# Mutating a Helical Minibinder Against a PepSY Domain-Containing Protein

The target is a PepSY domain-containing protein from Verrucomicrobiaceae, possibly just one domain of it.

Target sequence: MKASLLLLTLLAAACQPKNTPQPPPPESAEKQPSDAVPTPESFVGLTLQEAEAKAKEADLPHRVVRNDGEDFPVTRDYRPERLNFTVEKGVVTKVTTG

Starting binder sequence: SELYYYIRQINKMIKQIKKAIAKGNAQRARQLLGIAEEFYDYLKELQEQQPPDGPEARAARRARRRFRRQLRQLRRRLDQ

Predicted starting complex, target first:
């Protein structure tokens, strides 16, 4: 990250229009610390066993709400951090929270 | 009564888990067990939000002790 990156030169090649350099993209896309909680999408594609282990390691409540087209009973509470897995053929295909 | 609703649902799920085991469907039994464990945890929270005395609270306490033993035994069996 040196403050001075280059300017390079475009190859102002023969046909290049006269453009001002583009502004840099906004910096500071905040990076999360290494203790970040896994996002719900990061569970898609895991086997159910892997997804449950990952959720347990991150201390995230979780449950299966649908398997192979069958909806399962769910409690009537709402928990914004709880992962609700949809499973097909043993693989998590969709995750919602609540 | 919400407590009685969840007691009935957990009883029903325990029967379904045992049927799945008897048919050799351990994956379905594990899925149903996870649901039953979630219902058990919610039954505990509902009871803790109610007065500790009364027939509904006593029934819930008795059911929770029975469910805890049954669910732990099923979990040990399925977690080879």
């Amino acid at each position: 990250m040196k403050a001075s990156l280059l300017l390079l030169t475009l190859l102002a090649a023969a046909c290049q229009p006269k453009n001002t350099p583009q502004p840099p993209p906004p910096e500071s896309a905040e990076k999360q610390p290494s203790d970040a909680v896994p996002t719900p999408e990061s569970f898609v594609g895991l086997t159910l066993q892997e997804a449950e282990a990952k959720a347990k390691e991150a201390d995230l409540p979780h449950r299966v709400v649908r398997n192979d087209g069958e909806d399962f009973p769910v409690t009537r509470d709402y928990r914004p951090e709880r992962l609700n897995f949809t499973v097909e053929k043993g693989v998590v295909t969709k995750v919602t929270t609540g | 009564s919400e407590l009685y609703y969840y007691i009935r649902q957990i009883n029903k799920m325990i029967k379904q888990i045992k049927k799945a085991i008897a048919k050799g469907n351990a994956q379905r039994a594990r899925q149903l067990l996870g649901i039953a464990e979630e219902f058990y945890d919610y039954l505990k929270e509902l009871q803790e939000q109610q007065p500790p005395d009364g027939p509904e609270a006593r029934a819930a306490r008795r059911a929770r002790r029975r469910f805890r033993r049954q669910l732990r035994q099923l979990r040990r069996r399925l977690d080879q």

Every structure and every effect described here was computed, by predicting the complex and judging its binding interface; nothing was measured.

## Q31I

Note re Q31I: it was predicted to improve affinity for the target by a large margin over the starting design. Q31 sits on the binder's helix 2, where it hydrogen-bonded to the target's N67 and packed against N67 and F72. I31 gave up that hydrogen bond but packed against L48, V64, N67 and F72. An apolar side chain probably suits this largely greasy patch of the target better than an amide does. Q31I was carried forward as the new parent sequence.

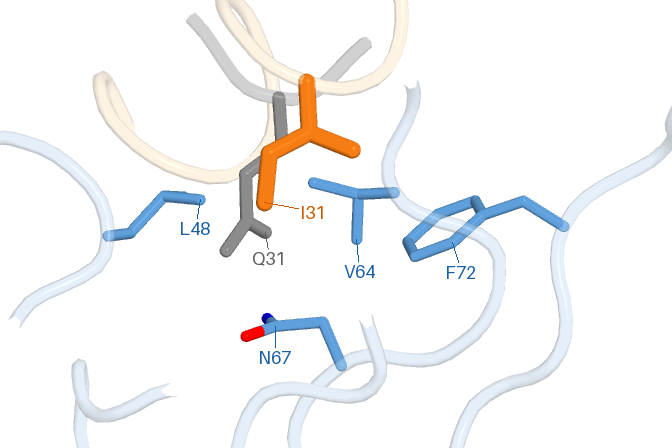
Close-up of Q31I, with the old side chain in gray, the new one in orange and the target's L48, V64, N67 and F72 in blue. Each close-up shows one of several predicted models, with close polar atoms joined by dashes; the text follows the consensus of the predictions, so the two can differ.

## K18R

The binder bearing K18R was predicted to engage the target about as tightly as the parent sequence did. Residue 18 is on helix 1, and neither the lysine nor the arginine made a lasting contact with the target. The substitution also keeps the positive charge, so a neutral result is unsurprising. The parent sequence stayed as it was.

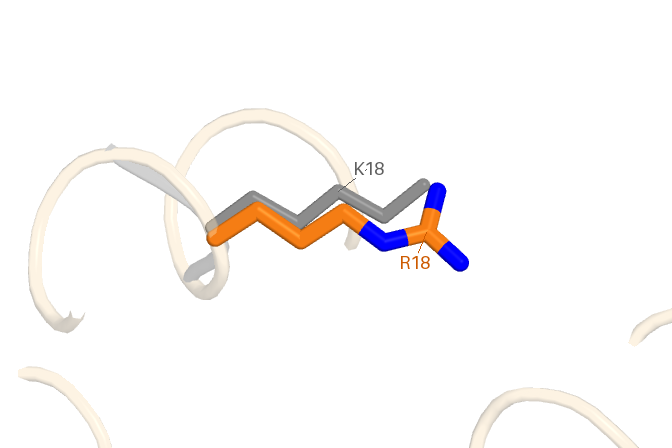
Close-up of K18R, where no target residue is close enough to be drawn.

## E38L

I'd call E38L a clear loser for binding the target, as far as the prediction goes: the expected loss was large. In the parent, E38 on helix 2 packed against the target's R63 and R82 and formed salt bridges with both. L38 only grazed H62, R63 and T75. Leucine has no charge to offer two arginines, which likely accounts for much of the drop. The mutant was set aside.

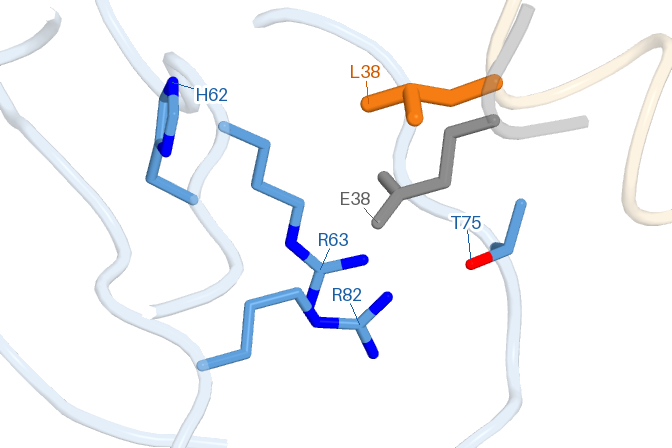
Close-up of E38L with the target's H62, R63, T75 and R82.

## F39M

Let's talk about F39M. It was predicted to hurt binding to the target badly. F39, on helix 2, packed against the target's P73, V74 and T75, whereas M39 kept only P73. The binder's I35 also lost its packing on P73. Methionine is apolar but not aromatic, and it seems a poor replacement for the flat phenylalanine ring here. The parent sequence was retained.

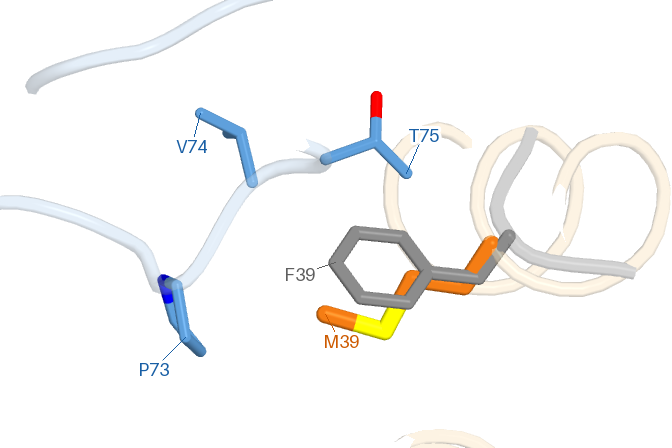
Close-up of F39M with the target's P73, V74 and T75.

## F39L

With F39L as the modification, the binder's predicted affinity for the target fell sharply. L39 still packed against the target's P73 and V74 but lost T75. Around it, the binder's Y6 gained a hydrogen bond to the backbone of V74, and Q9 and M13 began packing on P73, while I35 lost P73 and E38 lost its packing on R82. Those gains evidently did not compensate. As leucine also lacks a ring, the loss of aromatic packing is a reasonable suspect. The parent sequence stood.

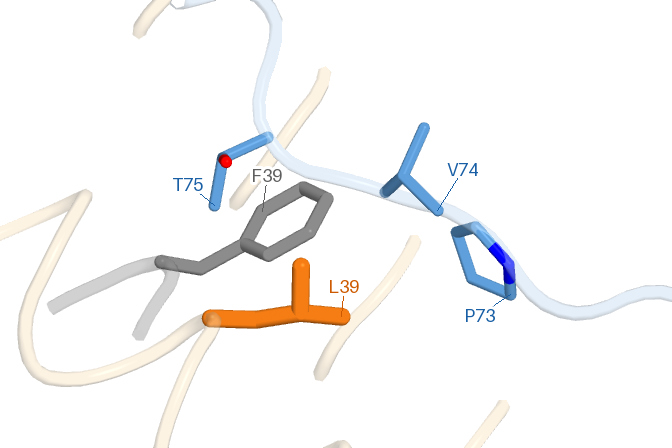
Close-up of F39L with the target's P73, V74 and T75.

## R66Q

Note re R66Q: it was predicted to leave affinity for the target essentially as it was. This position lies on helix 3, and neither the arginine nor the glutamine made a steady contact with the target. Removing a positive charge here therefore had no direct partner to disturb. The parent sequence was kept.

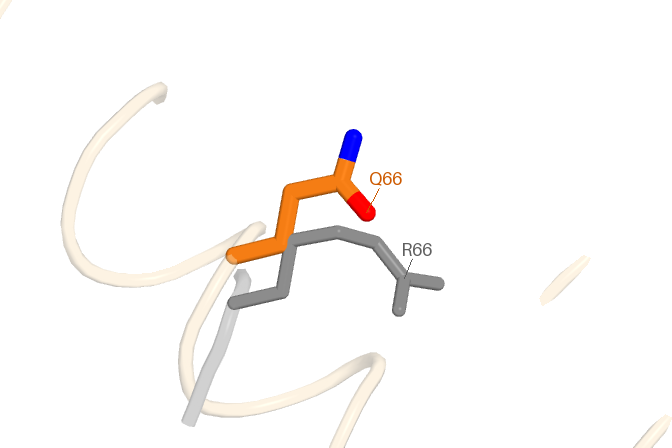
Close-up of R66Q, where no target residue is close enough to be drawn.

## F39Y

The binder bearing F39Y was predicted to engage the target far less tightly than the parent sequence did. The contacts alone don't explain this. Y39 still packed against the target's P73, V74 and T75, and it added a hydrogen bond to the backbone of V74. Nearby, the binder's Q27 gained a hydrogen bond to N67, and E38 lost its packing on R82. One possibility is that the added hydroxyl, being polar, is costly in a spot that otherwise suits a purely apolar ring. The parent kept its phenylalanine.

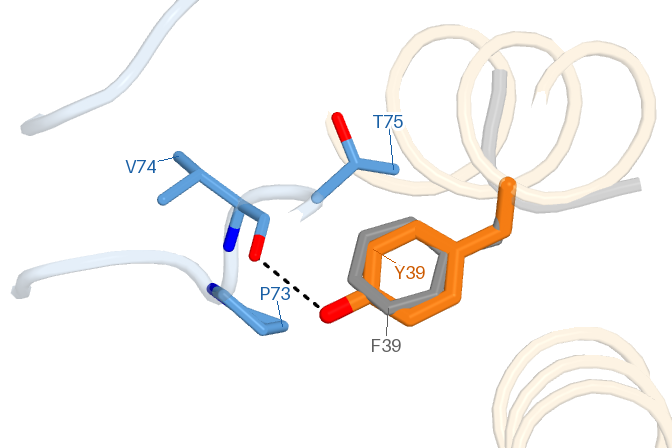
Close-up of F39Y with the target's P73, V74 and T75.

## R28P

I'd call R28P a loser for binding the target, and by a wide margin in the prediction. R28 is on helix 2 and formed a salt bridge with the target's E70; P28 made no steady contact. Proline removes the charge and also tends to disrupt helices, so either effect could be to blame, and this mutant cannot separate them. The parent sequence was unchanged.

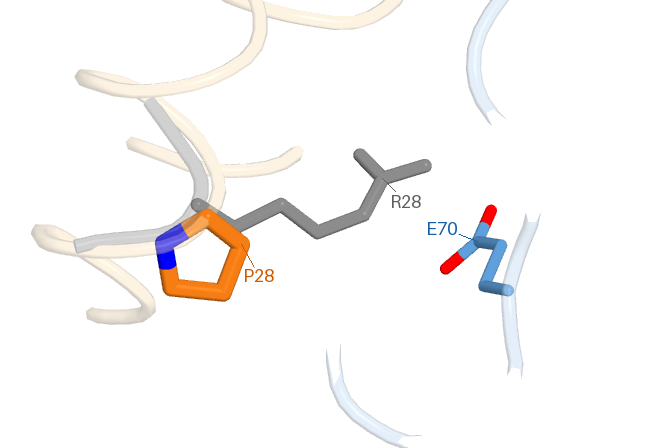
Close-up of R28P with the target's E70.

## Y42M

Let's talk about Y42M. It was predicted to make little difference to binding. Y42, on helix 2, packed against the target's T75 and D77, and M42 packed against the same two residues. Elsewhere, the binder's Y6 lost its packing on T75 and E38 lost its packing on R82, without a noticeable penalty overall. Methionine is long enough to fill a similar role, so the aromatic ring does not appear essential at this position. The substitution was not carried forward.

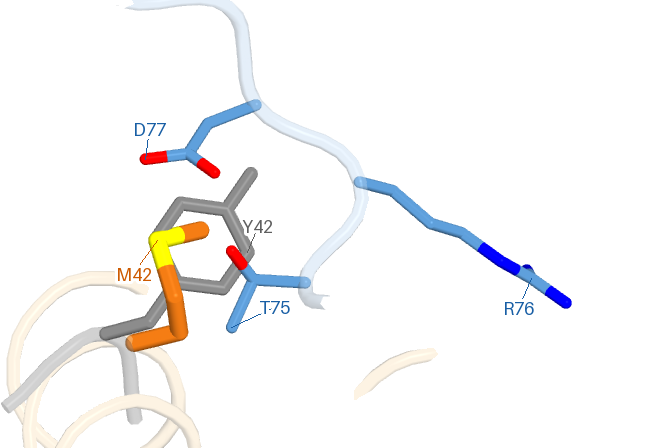
Close-up of Y42M with the target's T75, R76 and D77.

## Q27H

Modified through Q27H, the binder held roughly steady in predicted affinity for the target. Q27 lies on helix 2 and made only light contact with the target's N67 and G90. H27 formed a hydrogen bond to N67, while E38 lost its packing on R82. Both side chains are polar, and the new hydrogen bond did not translate into a predicted gain. The parent sequence remained in place.

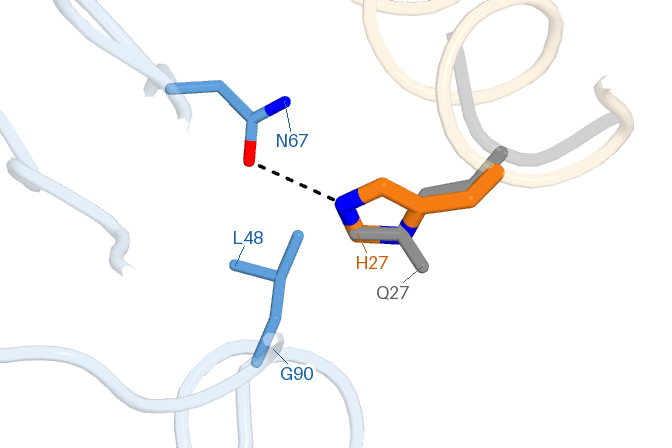
Close-up of Q27H with the target's L48, N67 and G90.

## E38R

Note re E38R: it was predicted to weaken affinity for the target severely. E38 had packed against the target's R63 and R82 and formed salt bridges with both, but the model could not place R38 reliably. Swapping a negative side chain for a positive one beside two arginines should replace attraction with repulsion, which is the likeliest reason for the loss. The glutamate stayed in the parent sequence.

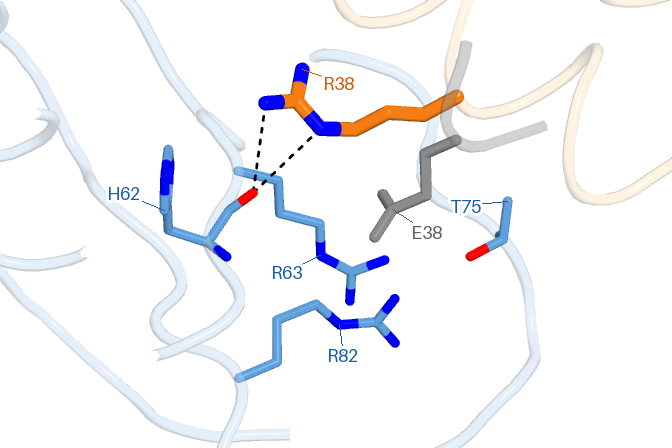
Close-up of E38R with the target's H62, R63, T75 and R82.

## I35F

The binder bearing I35F was predicted to engage the target far less tightly than the parent sequence did. I35, on helix 2, packed against the target's F72 and P73. For F35, the prediction settled on no dependable position, so its contacts can't be read. The larger ring may simply be too bulky for the space available. The parent sequence kept its isoleucine.

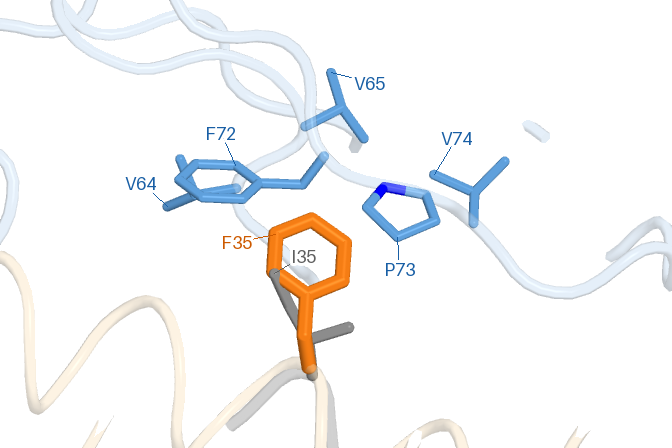
Close-up of I35F with the target's V64, V65, F72, P73 and V74.

## E2D

I'd call E2D neutral for binding the target, on the computed evidence. E2 is near the start of helix 1 and, in the parent, touched the target's R76 only lightly. D2 formed a salt bridge with R76, yet the overall prediction hardly moved. Both residues carry a negative charge, so the chemistry offered to R76 is much the same. The parent sequence was left alone.

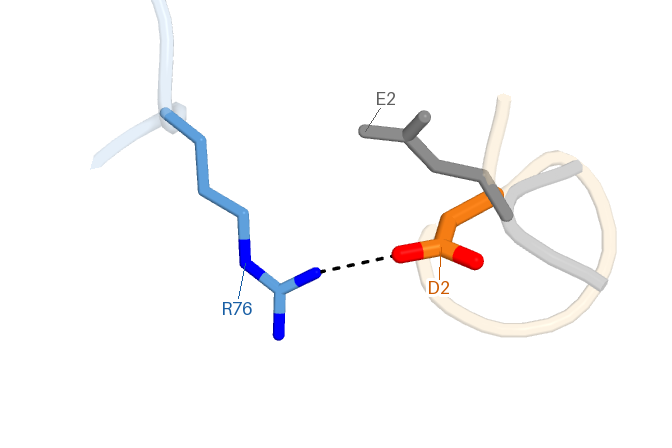
Close-up of E2D with the target's R76.

## I35A

Let's talk about I35A. It was predicted to help binding to the target, a plain improvement over the parent sequence. I35 had packed against the target's F72 and P73, while A35 made only slight contact with P73. In exchange, the binder's M13 began packing on P73 and R28 on F72. The smaller side chain may leave room for these neighbors to come closer. I35A joined Q31I in the new parent sequence.

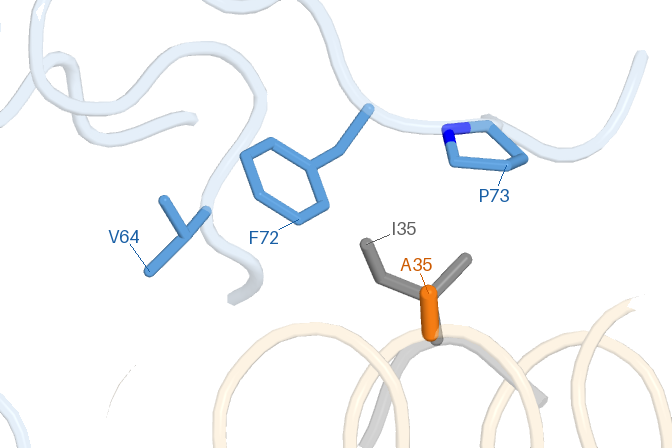
Close-up of I35A with the target's V64, F72 and P73.

## Q47E

With Q47E in place, the binder's affinity for the target was predicted to hold about steady. Residue 47 is on helix 2, and neither version made a steady contact with the target. The added negative charge had no evident partner there. The parent sequence, with Q31I and I35A, was retained.

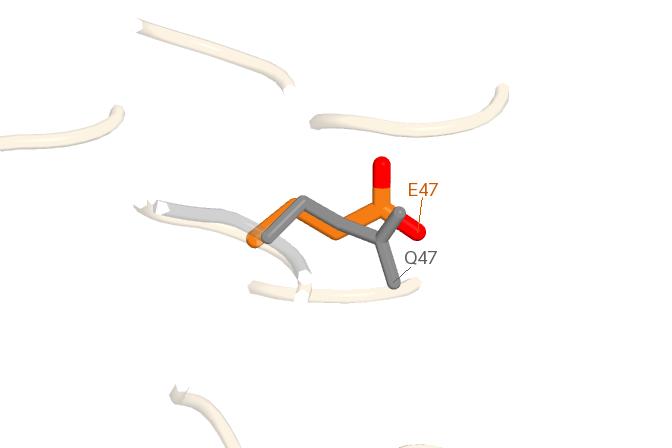
Close-up of Q47E, where no target residue is close enough to be drawn.

## Q27E

Note re Q27E: it was predicted to leave affinity for the target much as it was. In this parent, Q27 lightly touched the target's L48, N67, V87 and G90; E27 kept only a faint contact with G90. Since the original contacts were weak, there was probably little to lose. The substitution was not adopted.

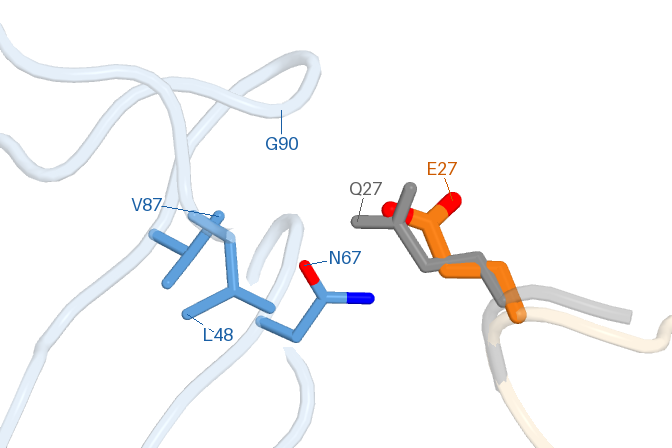
Close-up of Q27E with the target's L48, N67, V87 and G90.

## Y5W

The binder bearing Y5W was predicted to engage the target about as tightly as the parent sequence did. Y5, on helix 1, packed against the target's R76, and W5 did the same. Both are large aromatic residues, which fits the neutral result. The parent sequence stayed as it was.

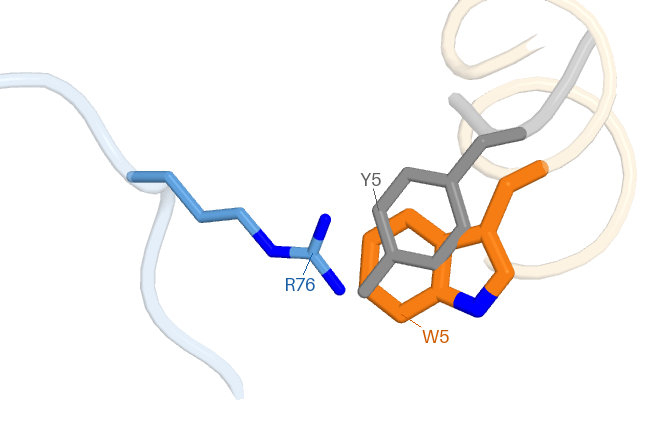
Close-up of Y5W with the target's R76.

## The final design

The best design overall carries Q31I and I35A, and its predicted affinity is far better than that of the starting binder.

Final binder sequence: SELYYYIRQINKMIKQIKKAIAKGNAQRARILLGAAEEFYDYLKELQEQQPPDGPEARAARRARRRFRRQLRQLRRRLDQ

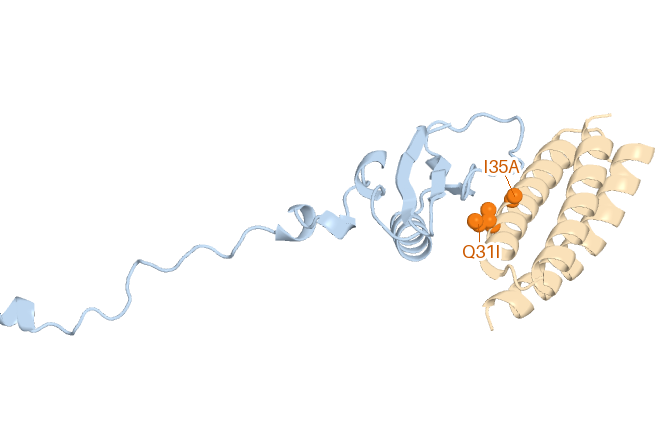
The whole final complex, with the target in pale blue, the binder in pale orange and the side chains that differ from the start shown as orange spheres.

## What this target wants from a binder

The predictions favor a binder whose helix 2 carries most of the interface. At position 31 they favor an apolar side chain, isoleucine, against the target's L48, V64 and F72. At position 35 they favor a small one: alanine did better than isoleucine, and phenylalanine did much worse.

Position 39 looks the most exacting. Phenylalanine packs on P73, V74 and T75, and methionine, leucine and tyrosine were all predicted to be far worse, so both the ring and its lack of a hydroxyl seem to matter. Position 38 calls for a negative charge facing R63 and R82; neither a neutral leucine nor a positive arginine was tolerated.

R28, which pairs with E70, is worth keeping, though only proline was tried there, so the value of its charge remains unproven. E45 forms a salt bridge with R79 in the final model but was never varied.

Other positions are more forgiving. Tyrosine and methionine appear interchangeable at 42, as do tyrosine and tryptophan at 5, and glutamate and aspartate at 2. Position 27 accepted histidine and glutamate without gain, and the changes tried at 18, 47 and 66, away from the target, did little.

The predictions advise against bulk at 35, lost or reversed charge at 38, and proline at 28. They also caution against counting contacts: F39Y added a hydrogen bond and fared far worse, while I35A gave up direct packing and fared better.